# Editing an antibody against an aminoglycoside phosphotransferase family protein

The starting design is an antibody Fv that sits against helices and loops of an aminoglycoside phosphotransferase family protein from Actinomycetes. The structures and all effects on binding are a model's presumably reasonable guesses, not measurements.

Target: FRPLHEMCDLWAAEFEEKYAAAPEVLDPGVARAGIALFRSLPRTADSTVLLGTDVHGANILAAEREPWLVIDPKPYLGDPAYDVLQHMLNCEDRLYADPAGLADRMAGLTGLDPERVRLWLFARCVQEAPEWPVTRAVARRLAP

Starting design: VH: EVQLVESGGGLVQPGGSLRLSCAASGLTVSNNSMRWVRQAPGKGLEWVSLIKTDGTTLYADSVKGRFIISRHNSKNILYLQMNSLRAEDTAVYFCARRNSTGSLDVWGQGTAVTVSA VL: DIQLTQSPSFLSASVGDRVTITCRASQGVYAALAWYQQKPGRAPKLLIYAAVILKSGVPSRFSGSGSGTVFTLTISSLQPEDFATYYCQQYDTNRVTFGQGTKLEIK

Predicted complex (target, then binder):
């Protein structure tokens, strides 16, 4: 299995190309902070687990209709705090309304460090911001 | 308030042993990744050892085989057992907590160790 | 181990000056770099993590920049309380290392 930090390094480089082409999507300070975290957080995890990375409610509903249709996760080895991100991103209304509260609730439910979950959410939203307008607003509100 | 307080330093002869203690309050030692960092007189900071939340330990090459990091969960104390001490181990020893980003955000005030004949 | 070299090792400056301290790593550490301030007889204090992010409560006159192998700490207008020794530290690997330090004194 590939380390999470390898995926994050690739996606950070892609962000930098997209951001250079559209620098108005985020303040440069927010962009720098988010990408610095996106590169550094996977290297600083206390534990490493097999990650499910892309499992969400739509895939589960498709599998219930077609039991043989299972969308397997893209497995990486890395920080368990990363896995909760997709659940939060799938909740756009709550994410937009109260991103810090959503992160704190998710950390409480999963037993993860709330500060680390919040930092990952911020970094992930920065990485998505060139192509996902909701994440721009969330990133501005969560910026450290 | 989070606090780390080191103790157990002193004067010791080469080849001797000391055990340093780091008493924690406001954090649980077993739930945090903890470090020992030392500073020789007039010199810079040098990482000595770590213990992760899962109990994994690691040591600087200069102390490996001589120093042992451990913890006592119910007393909430981090330890550093230092054996076969050498003059170059003379330093102030700090304990520190690694925060959620990977950096050291809580430090004790240090305890001084002098290794001299 | 990853070696960090700070420059200058010693810097004399006046209150109000802008100063820059450089940290150079022997290999890439991406953004896994922190800066610490230490006053004599005291423990180090974290200023900056992830190369560029100020720790909560650190004055905005401090800033960090860089990635990969070259990093800078900048103090935009020195205050009397800023005269101290500054250390960079990489945490890209479990075997963390510190720079040798930069002592900042009153001119």
């Amino acid at each position: 299995f590939r380390p999470l930090h390898e995926m994050c390094d690739l996606w950070a480089a892609e962000f930098e190309e997209k951001y250079a082409a559209a620098p108005e999507v985020l303040d440069p300070g927010v962009a720098r902070a988010g990408i610095a975290l996106f590169r550094s957080l996977p290297r600083t995890a206390d534990s490493t687990v097999l990650l499910g990375t892309d499992v969400h409610g739509a895939n589960i509903l498709a599998a219930e209709r077609e039991p043989w249709l299972v969308i397997d996760p893209k497995p990486y080895l890395g920080d368990p705090a990363y896995d909760v991100l997709q659940h939060m991103l799938n909740c756009e209304d709550r994410l937009y309304a109260d991103p810090a509260g959503l992160a704190d609730r998710m950390a409480g439910l999963t037993g993860l460090d709330p500060e680390r979950v919040r930092l990952w959410l911020f970094a992930r939203c920065v990485q998505e911001a060139p192509e996902w307008p909701v994440t721009r607003a969330v990133a501005r509100r969560l910026a450290p | 308030e989070v606090q780390l307080v080191e103790s157990g330093g002193g004067l010791v002869q080469p080849g001797g042993s000391l055990r340093l203690s780091c008493a924690a309050s406001g954090l649980t030692v077993s739930n945090n990744s903890m470090r020992w960092v030392r500073q020789a007189p007039g010199k810079g900071l040098e990482w000595v050892s770590l213990i992760k939340t899962d109990g994994t330990t690691l040591y600087a090459d200069s102390v490996k085989g001589r120093f042992i990091i451990s913890r006592h969960n119910s007393k909430n104390i981090l330890y550093l057992q230092m054996n076969s001490l050498r003059a170059e181990d003379t330093a102030v020893y700090f304990c520190a907590r690694r925060n959620s980003t990977g950096s050291l955000d809580v430090w004790g005030q240090g305890t001084a160790v002098t290794v001299s004949a | 181990d990853i070696q960090l070299t700070q420059s200058p090792s010693f810097l004399s400056a006046s209150v109000g000056d802008r100063v820059t301290i450089t940290c150079r790593a022997s290999q890439g550490v991406y953004a896994a770099l922190a800066w610490y301030q230490q006053k004599p007889g005291r423990a180090p204090k974290l200023l900056i993590y992830a190369a560029v992010i100020l720790k909560s409560g650190v004055p905005s006159r401090f800033s960090g920049s860089g990635s990969g192998t070259v990093f800078t700490l900048t103090i935009s207008s020195l205050q009397p309380e800023d005269f101290a020794t500054y250390y960079c530290q990489q945490y890209d690997t479990n075997r963390v290392t510190f720079g040798q330090g930069t002592k900042l004194e009153i001119k």

Numbering runs sequentially along each chain, and binder residues are marked heavy or light. From CDR-H3, heavy R98 reaches target loop residues T44 and D46, while heavy S100 meets target E115 and R116. Light Y30 and light D92 flank target R43, and light Y91 rests on target T44. Light A31, A50 and I53 cover a nonpolar patch formed by target A33, A36, L37 and P144.

Each trial edits the running best, which at first is this design.

## Light N94D

Light N94, in CDR-L3, has no steady contact with the target. What does light N94D do to complex formation?

It is predicted to leave complex formation about the same. The aspartate also finds no steady partner, so its charge probably matters little here. The edit is not kept.

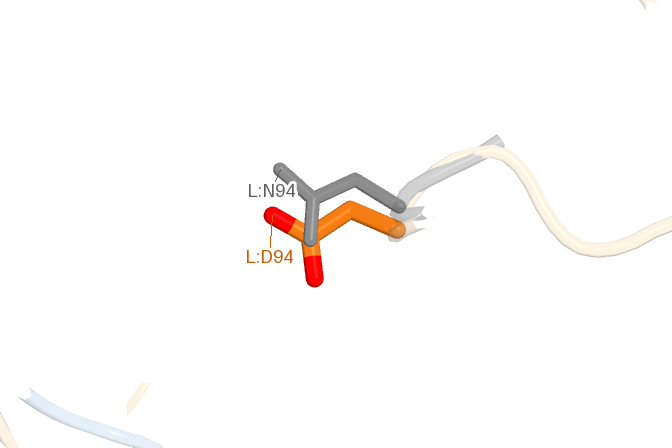
Light N94D, with no target residue close enough to draw; close-ups show the old side chain in gray, the new in orange and target residues in blue. Only one of the repeated predictions is pictured each time, with dashes for its possible hydrogen bonds; the text counts only contacts that most of the models share.

## Heavy R98K/light Y30D

Heavy R98 forms a salt bridge with target D46, lies against target T44 and hydrogen-bonds to its backbone. Light Y30, in CDR-L1, leans on target R43. Is heavy R98K/light Y30D an upgrade over the running best for binding?

No, it's a large predicted downgrade, and both edits are dropped. The model cannot place this variant reliably. Lysine keeps the charge but lacks arginine's branched set of hydrogen-bond donors, and aspartate gives up tyrosine's ring. Either loss could be responsible.

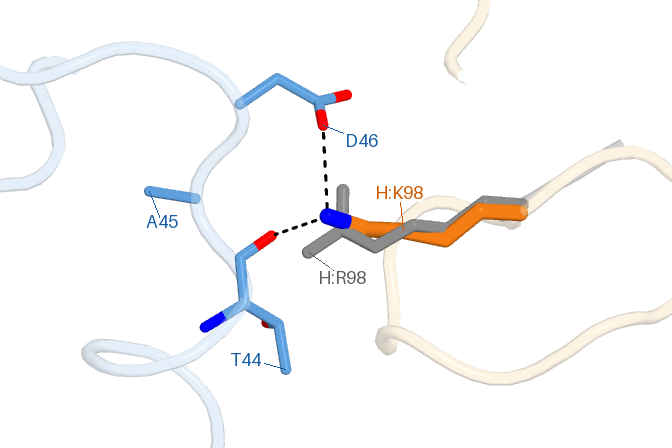
Heavy R98K beside target T44, A45 and D46.

## Heavy S33R/light Y49L

Heavy S33, in CDR-H1, only grazes target D46, and light Y49, in the framework, just brushes target L37 and P144. Is the heavy S33R/light Y49L variant a weaker or stronger partner for the target?

Much weaker, the model predicts, so neither edit stays. No dependable pose emerges. Arginine might crowd its neighbours, or leucine might support the binding loops less well, but such faint starting contacts do not explain the result.

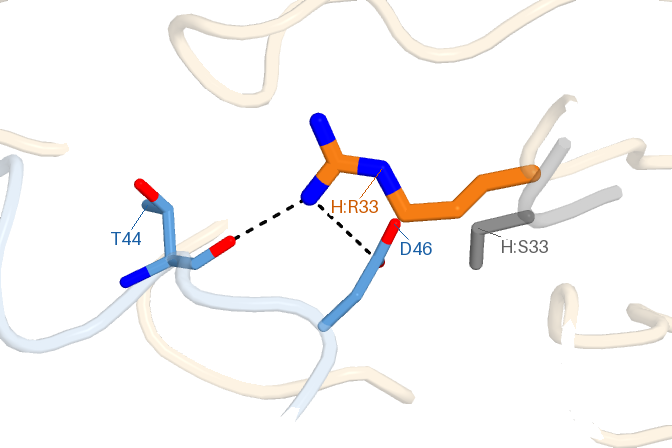
Heavy S33R beside target T44 and D46.

## Heavy S100T/G102D

Heavy S100 hydrogen-bonds to target E115 and rests against target R116, which its backbone also hydrogen-bonds to. Heavy G102 scarcely reaches target T44. How does heavy S100T/G102D affect complex formation?

Complex formation is predicted to be strongly disfavoured, and the pair is discarded. The binder's placement becomes uncertain. A branched threonine, or a charged side chain where glycine had none, could distort CDR-H3; the trial cannot separate them.

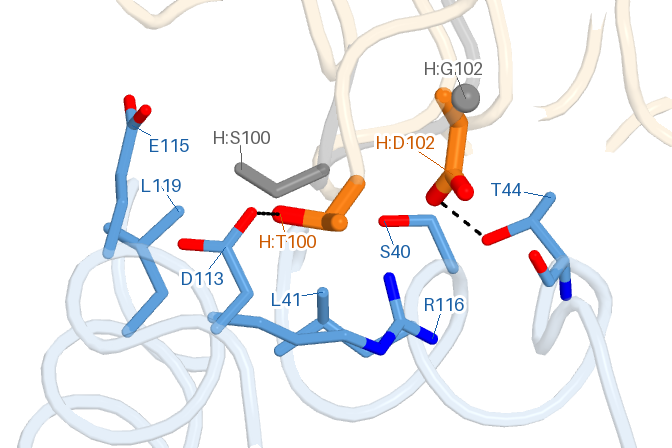
Heavy S100T/G102D with target S40, L41, T44, D113, E115, R116 and L119.

## Heavy S100Q

The same serine, with its contacts to target E115 and R116, now changes alone. Is heavy S100Q an upgrade for binding?

Yes, it's a predicted upgrade and becomes the running best. Glutamine keeps the backbone bond to target R116, trades the hydrogen bond to E115 for one to D113, and lies along D113, E115 and R116. Elsewhere, light V52 gains contact with target R32. A longer, neutral polar side chain probably covers more of this mixed-charge surface.

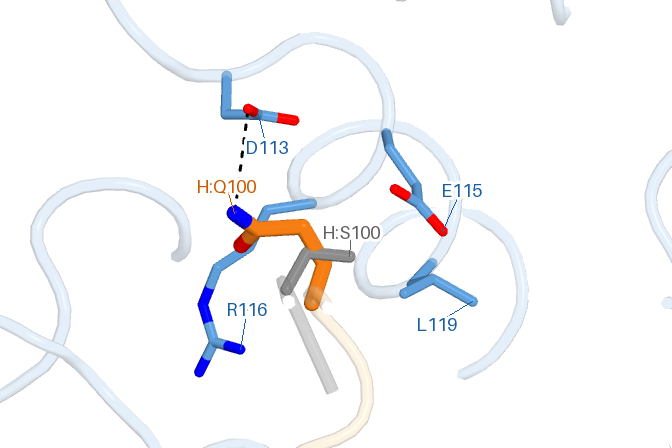
Heavy S100Q with target D113, E115, R116 and L119.

## Light Y30H

In the running best, light Y30 lies against target D9 and R43. Does light Y30H make a weaker or stronger partner?

Stronger, by prediction, and the edit is carried forward. Histidine no longer rests on target D9, but stays against R43 and adds a hydrogen bond to it. Its smaller ring seems suited to both jobs, since an unprotonated ring nitrogen can accept a hydrogen bond from arginine.

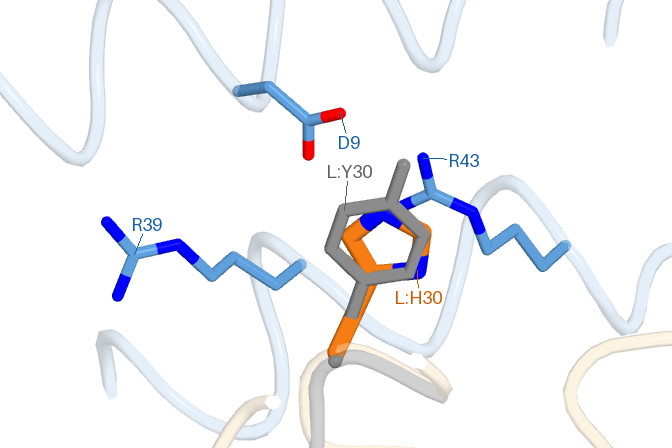
Light Y30H with target D9, R39 and R43.

## Light Y91K

Light Y91, in CDR-L3, rests on target T44. What happens to complex formation with light Y91K?

It is predicted to be heavily disfavoured, so tyrosine stays. Lysine loses the contact with target T44 and only skims R43, while the salt bridge from light D92 to R43 disappears. The likely cost is a lost aromatic surface, plus a positive charge beside the target's arginine.

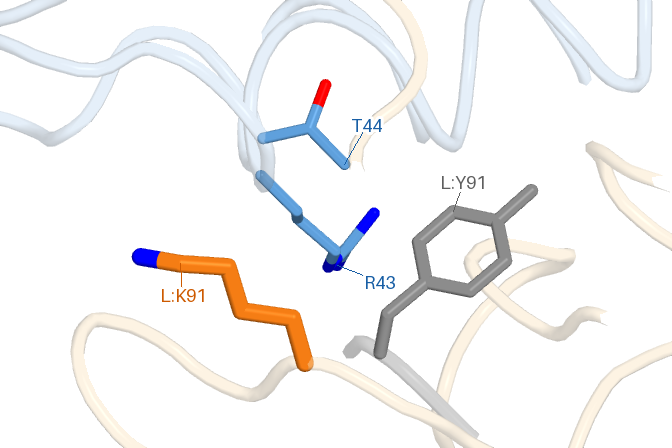
Light Y91K beside target R43 and T44.

## Heavy D54N/R98S

Heavy D54, in CDR-H2, just brushes target D46, while heavy R98 grips target T44 and D46. Is heavy D54N/R98S an upgrade over the running best?

No, it's a predicted downgrade, and neither edit is kept. The asparagine remains marginal, and the serine makes no steady contact. Heavy S33 now hydrogen-bonds to target D46, and heavy K52 and T53 settle against it. These contacts apparently fail to replace arginine's, although the two edits are not tested separately.

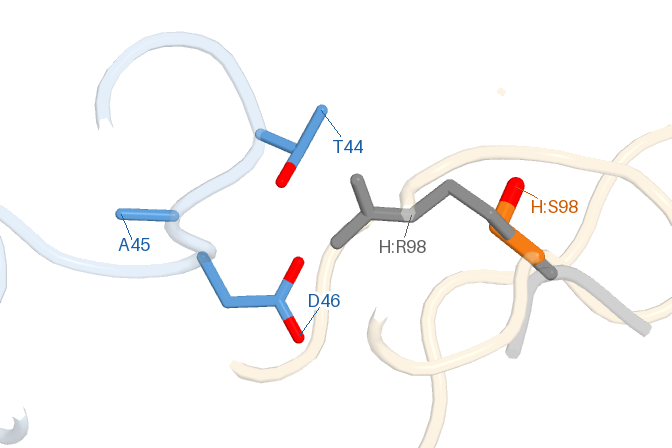
Heavy R98S beside target T44, A45 and D46.

## Heavy S33L/light A32G

Heavy S33 grazes target D46, and light A32, in CDR-L1, grazes target S40. Is the heavy S33L/light A32G variant a weaker or stronger partner?

Stronger, it appears from the prediction, and both edits join the running best. The new residues still only graze the same partners, and heavy R98 stops pressing against target T44, though it keeps its hydrogen bond and salt bridge. The contacts do not explain the gain, and neither edit can be credited alone.

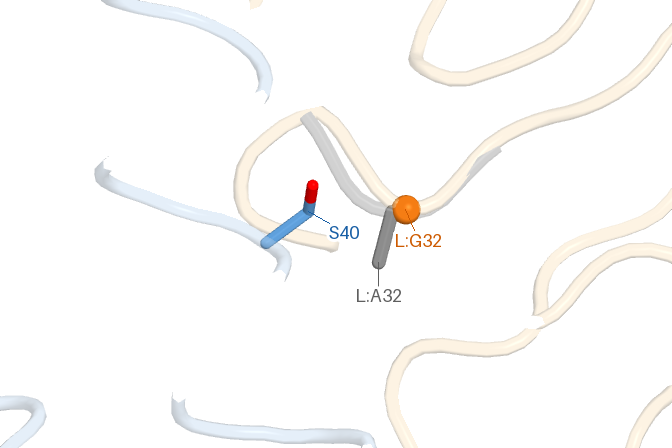
Light A32G beside target S40.

## Light H30Y

Light H30 lies against target R43 and hydrogen-bonds to it. How does restoring tyrosine with light H30Y affect complex formation?

Complex formation is predicted to be strongly disfavoured, and histidine stays. Tyrosine still rests on target R43, but the hydrogen bond goes, as does the salt bridge from light D92. Together with the earlier swap, this suggests that histidine helps hold R43 where both light-chain partners can reach it.

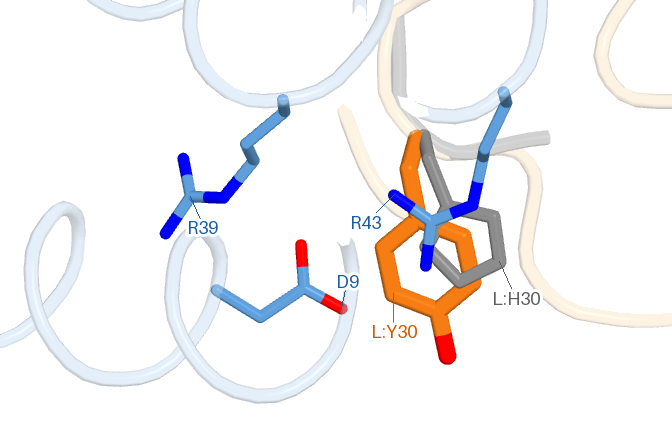
Light H30Y with target D9, R39 and R43.

## Heavy R98L/light H30I

Heavy R98 bonds to target D46 and the T44 backbone, and light H30 to target R43. Is heavy R98L/light H30I an upgrade for binding?

No, it's a steep predicted downgrade, and both edits are set aside. The model finds no convincing arrangement. Neither new side chain can form hydrogen bonds, so two polar anchors are presumably lost together, with each one's share unknown.

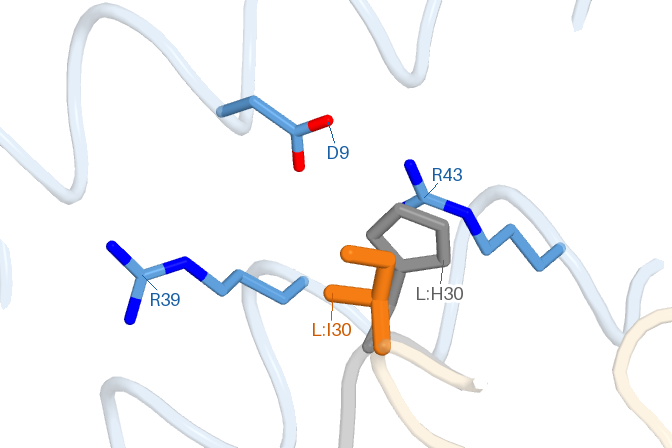
Light H30I with target D9, R39 and R43.

## Heavy R98G

Heavy R98, with its salt bridge to target D46 and hydrogen bond to the T44 backbone, now changes alone. Does heavy R98G make a weaker or stronger partner?

Far weaker, in the model, so arginine stays. Glycine has no steady contact, and heavy T101 loses its contact with target L119. Heavy K52 hydrogen-bonds to the backbone of target D46, and heavy T53 bonds to and rests on D46, without making up the loss. Arginine's reach and charge probably matter, and glycine may also loosen CDR-H3.

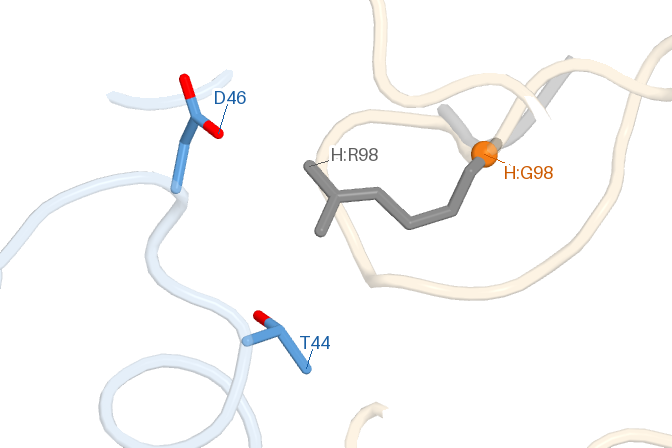
Heavy R98G beside target T44 and D46.

## Light I53V

Light I53, in CDR-L2, nestles against target A33, L37 and P144. What does light I53V do to complex formation?

It is predicted to be disfavoured, and the edit is dropped. Valine keeps target A33 and P144 but falls short of L37, which light A50 now touches. One carbon smaller, valine probably underfills this nonpolar patch.

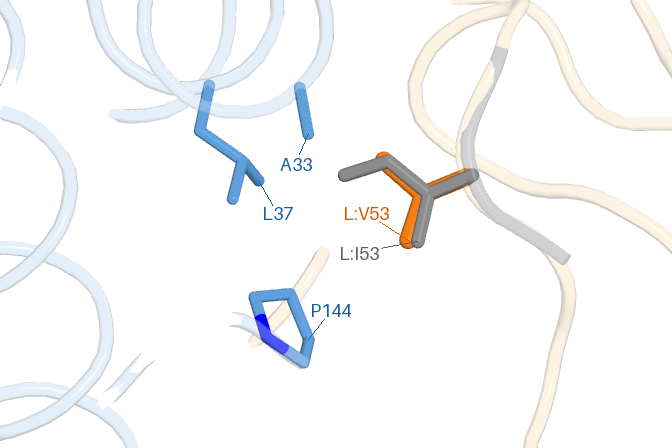
Light I53V with target A33, L37 and P144.

## Light I53F

Light I53 again starts out against target A33, L37 and P144. Is light I53F an upgrade over the running best?

No, it's a large predicted downgrade, and isoleucine stays. Phenylalanine leaves target A33 and meets L37, L119, F122 and P144 as the binder shifts. Heavy Q100 leaves target E115 and hydrogen-bonds to D46, while heavy T101 moves onto E115. Light H30 gains target R39 but loses its hydrogen bond to R43, and light V52 leaves target R32. The ring seems too bulky for the previous fit.

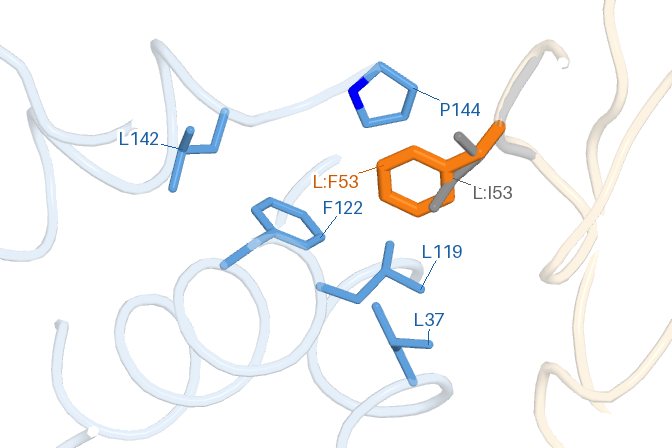
Light I53F with target L37, L119, F122, L142 and P144, with the old binder laid onto the new pose.

## The overall best design

The overall best carries heavy S33L/S100Q and light Y30H/A32G. It is predicted to bind far better than the start, and its interface is modelled with confidence.

Final design: VH: EVQLVESGGGLVQPGGSLRLSCAASGLTVSNNLMRWVRQAPGKGLEWVSLIKTDGTTLYADSVKGRFIISRHNSKNILYLQMNSLRAEDTAVYFCARRNQTGSLDVWGQGTAVTVSA VL: DIQLTQSPSFLSASVGDRVTITCRASQGVHAGLAWYQQKPGRAPKLLIYAAVILKSGVPSRFSGSGSGTVFTLTISSLQPEDFATYYCQQYDTNRVTFGQGTKLEIK

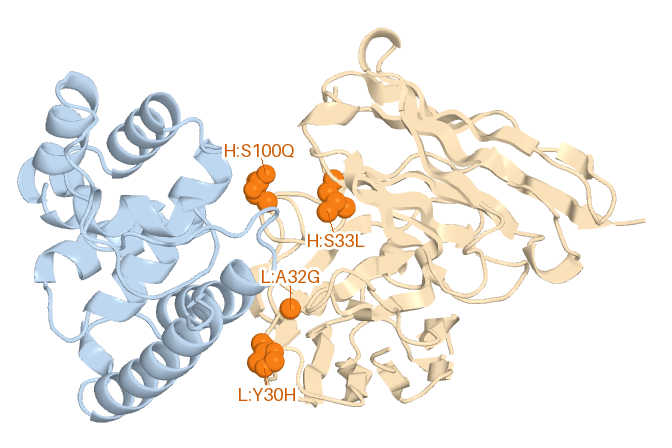
The whole final complex, with the target pale blue, the binder pale orange and side chains that differ from the start as orange spheres.

## What this target wants from a binder

The predictions favour a long, positive arginine at heavy 98, bridging target D46 and the T44 backbone. At heavy 100 they favour a neutral glutamine lying along target D113, E115 and R116, next to heavy T101 on target L119. Around target R43, they favour a hydrogen-bonding histidine at light 30 with an acidic light D92, and an aromatic light Y91 on T44.

The nonpolar patch at target A33, L37 and P144 is best served by isoleucine at light 53, with light A31 on target A36 and light V52 on target R32 nearby. Heavy L33 and light G32 are favoured as a pair, for reasons that remain unclear.

The predictions argue against removing the arginine at heavy 98, putting lysine at light 91, returning to tyrosine at light 30, and either shrinking or enlarging light 53. In these models, new contacts do not compensate for the loss of established anchors.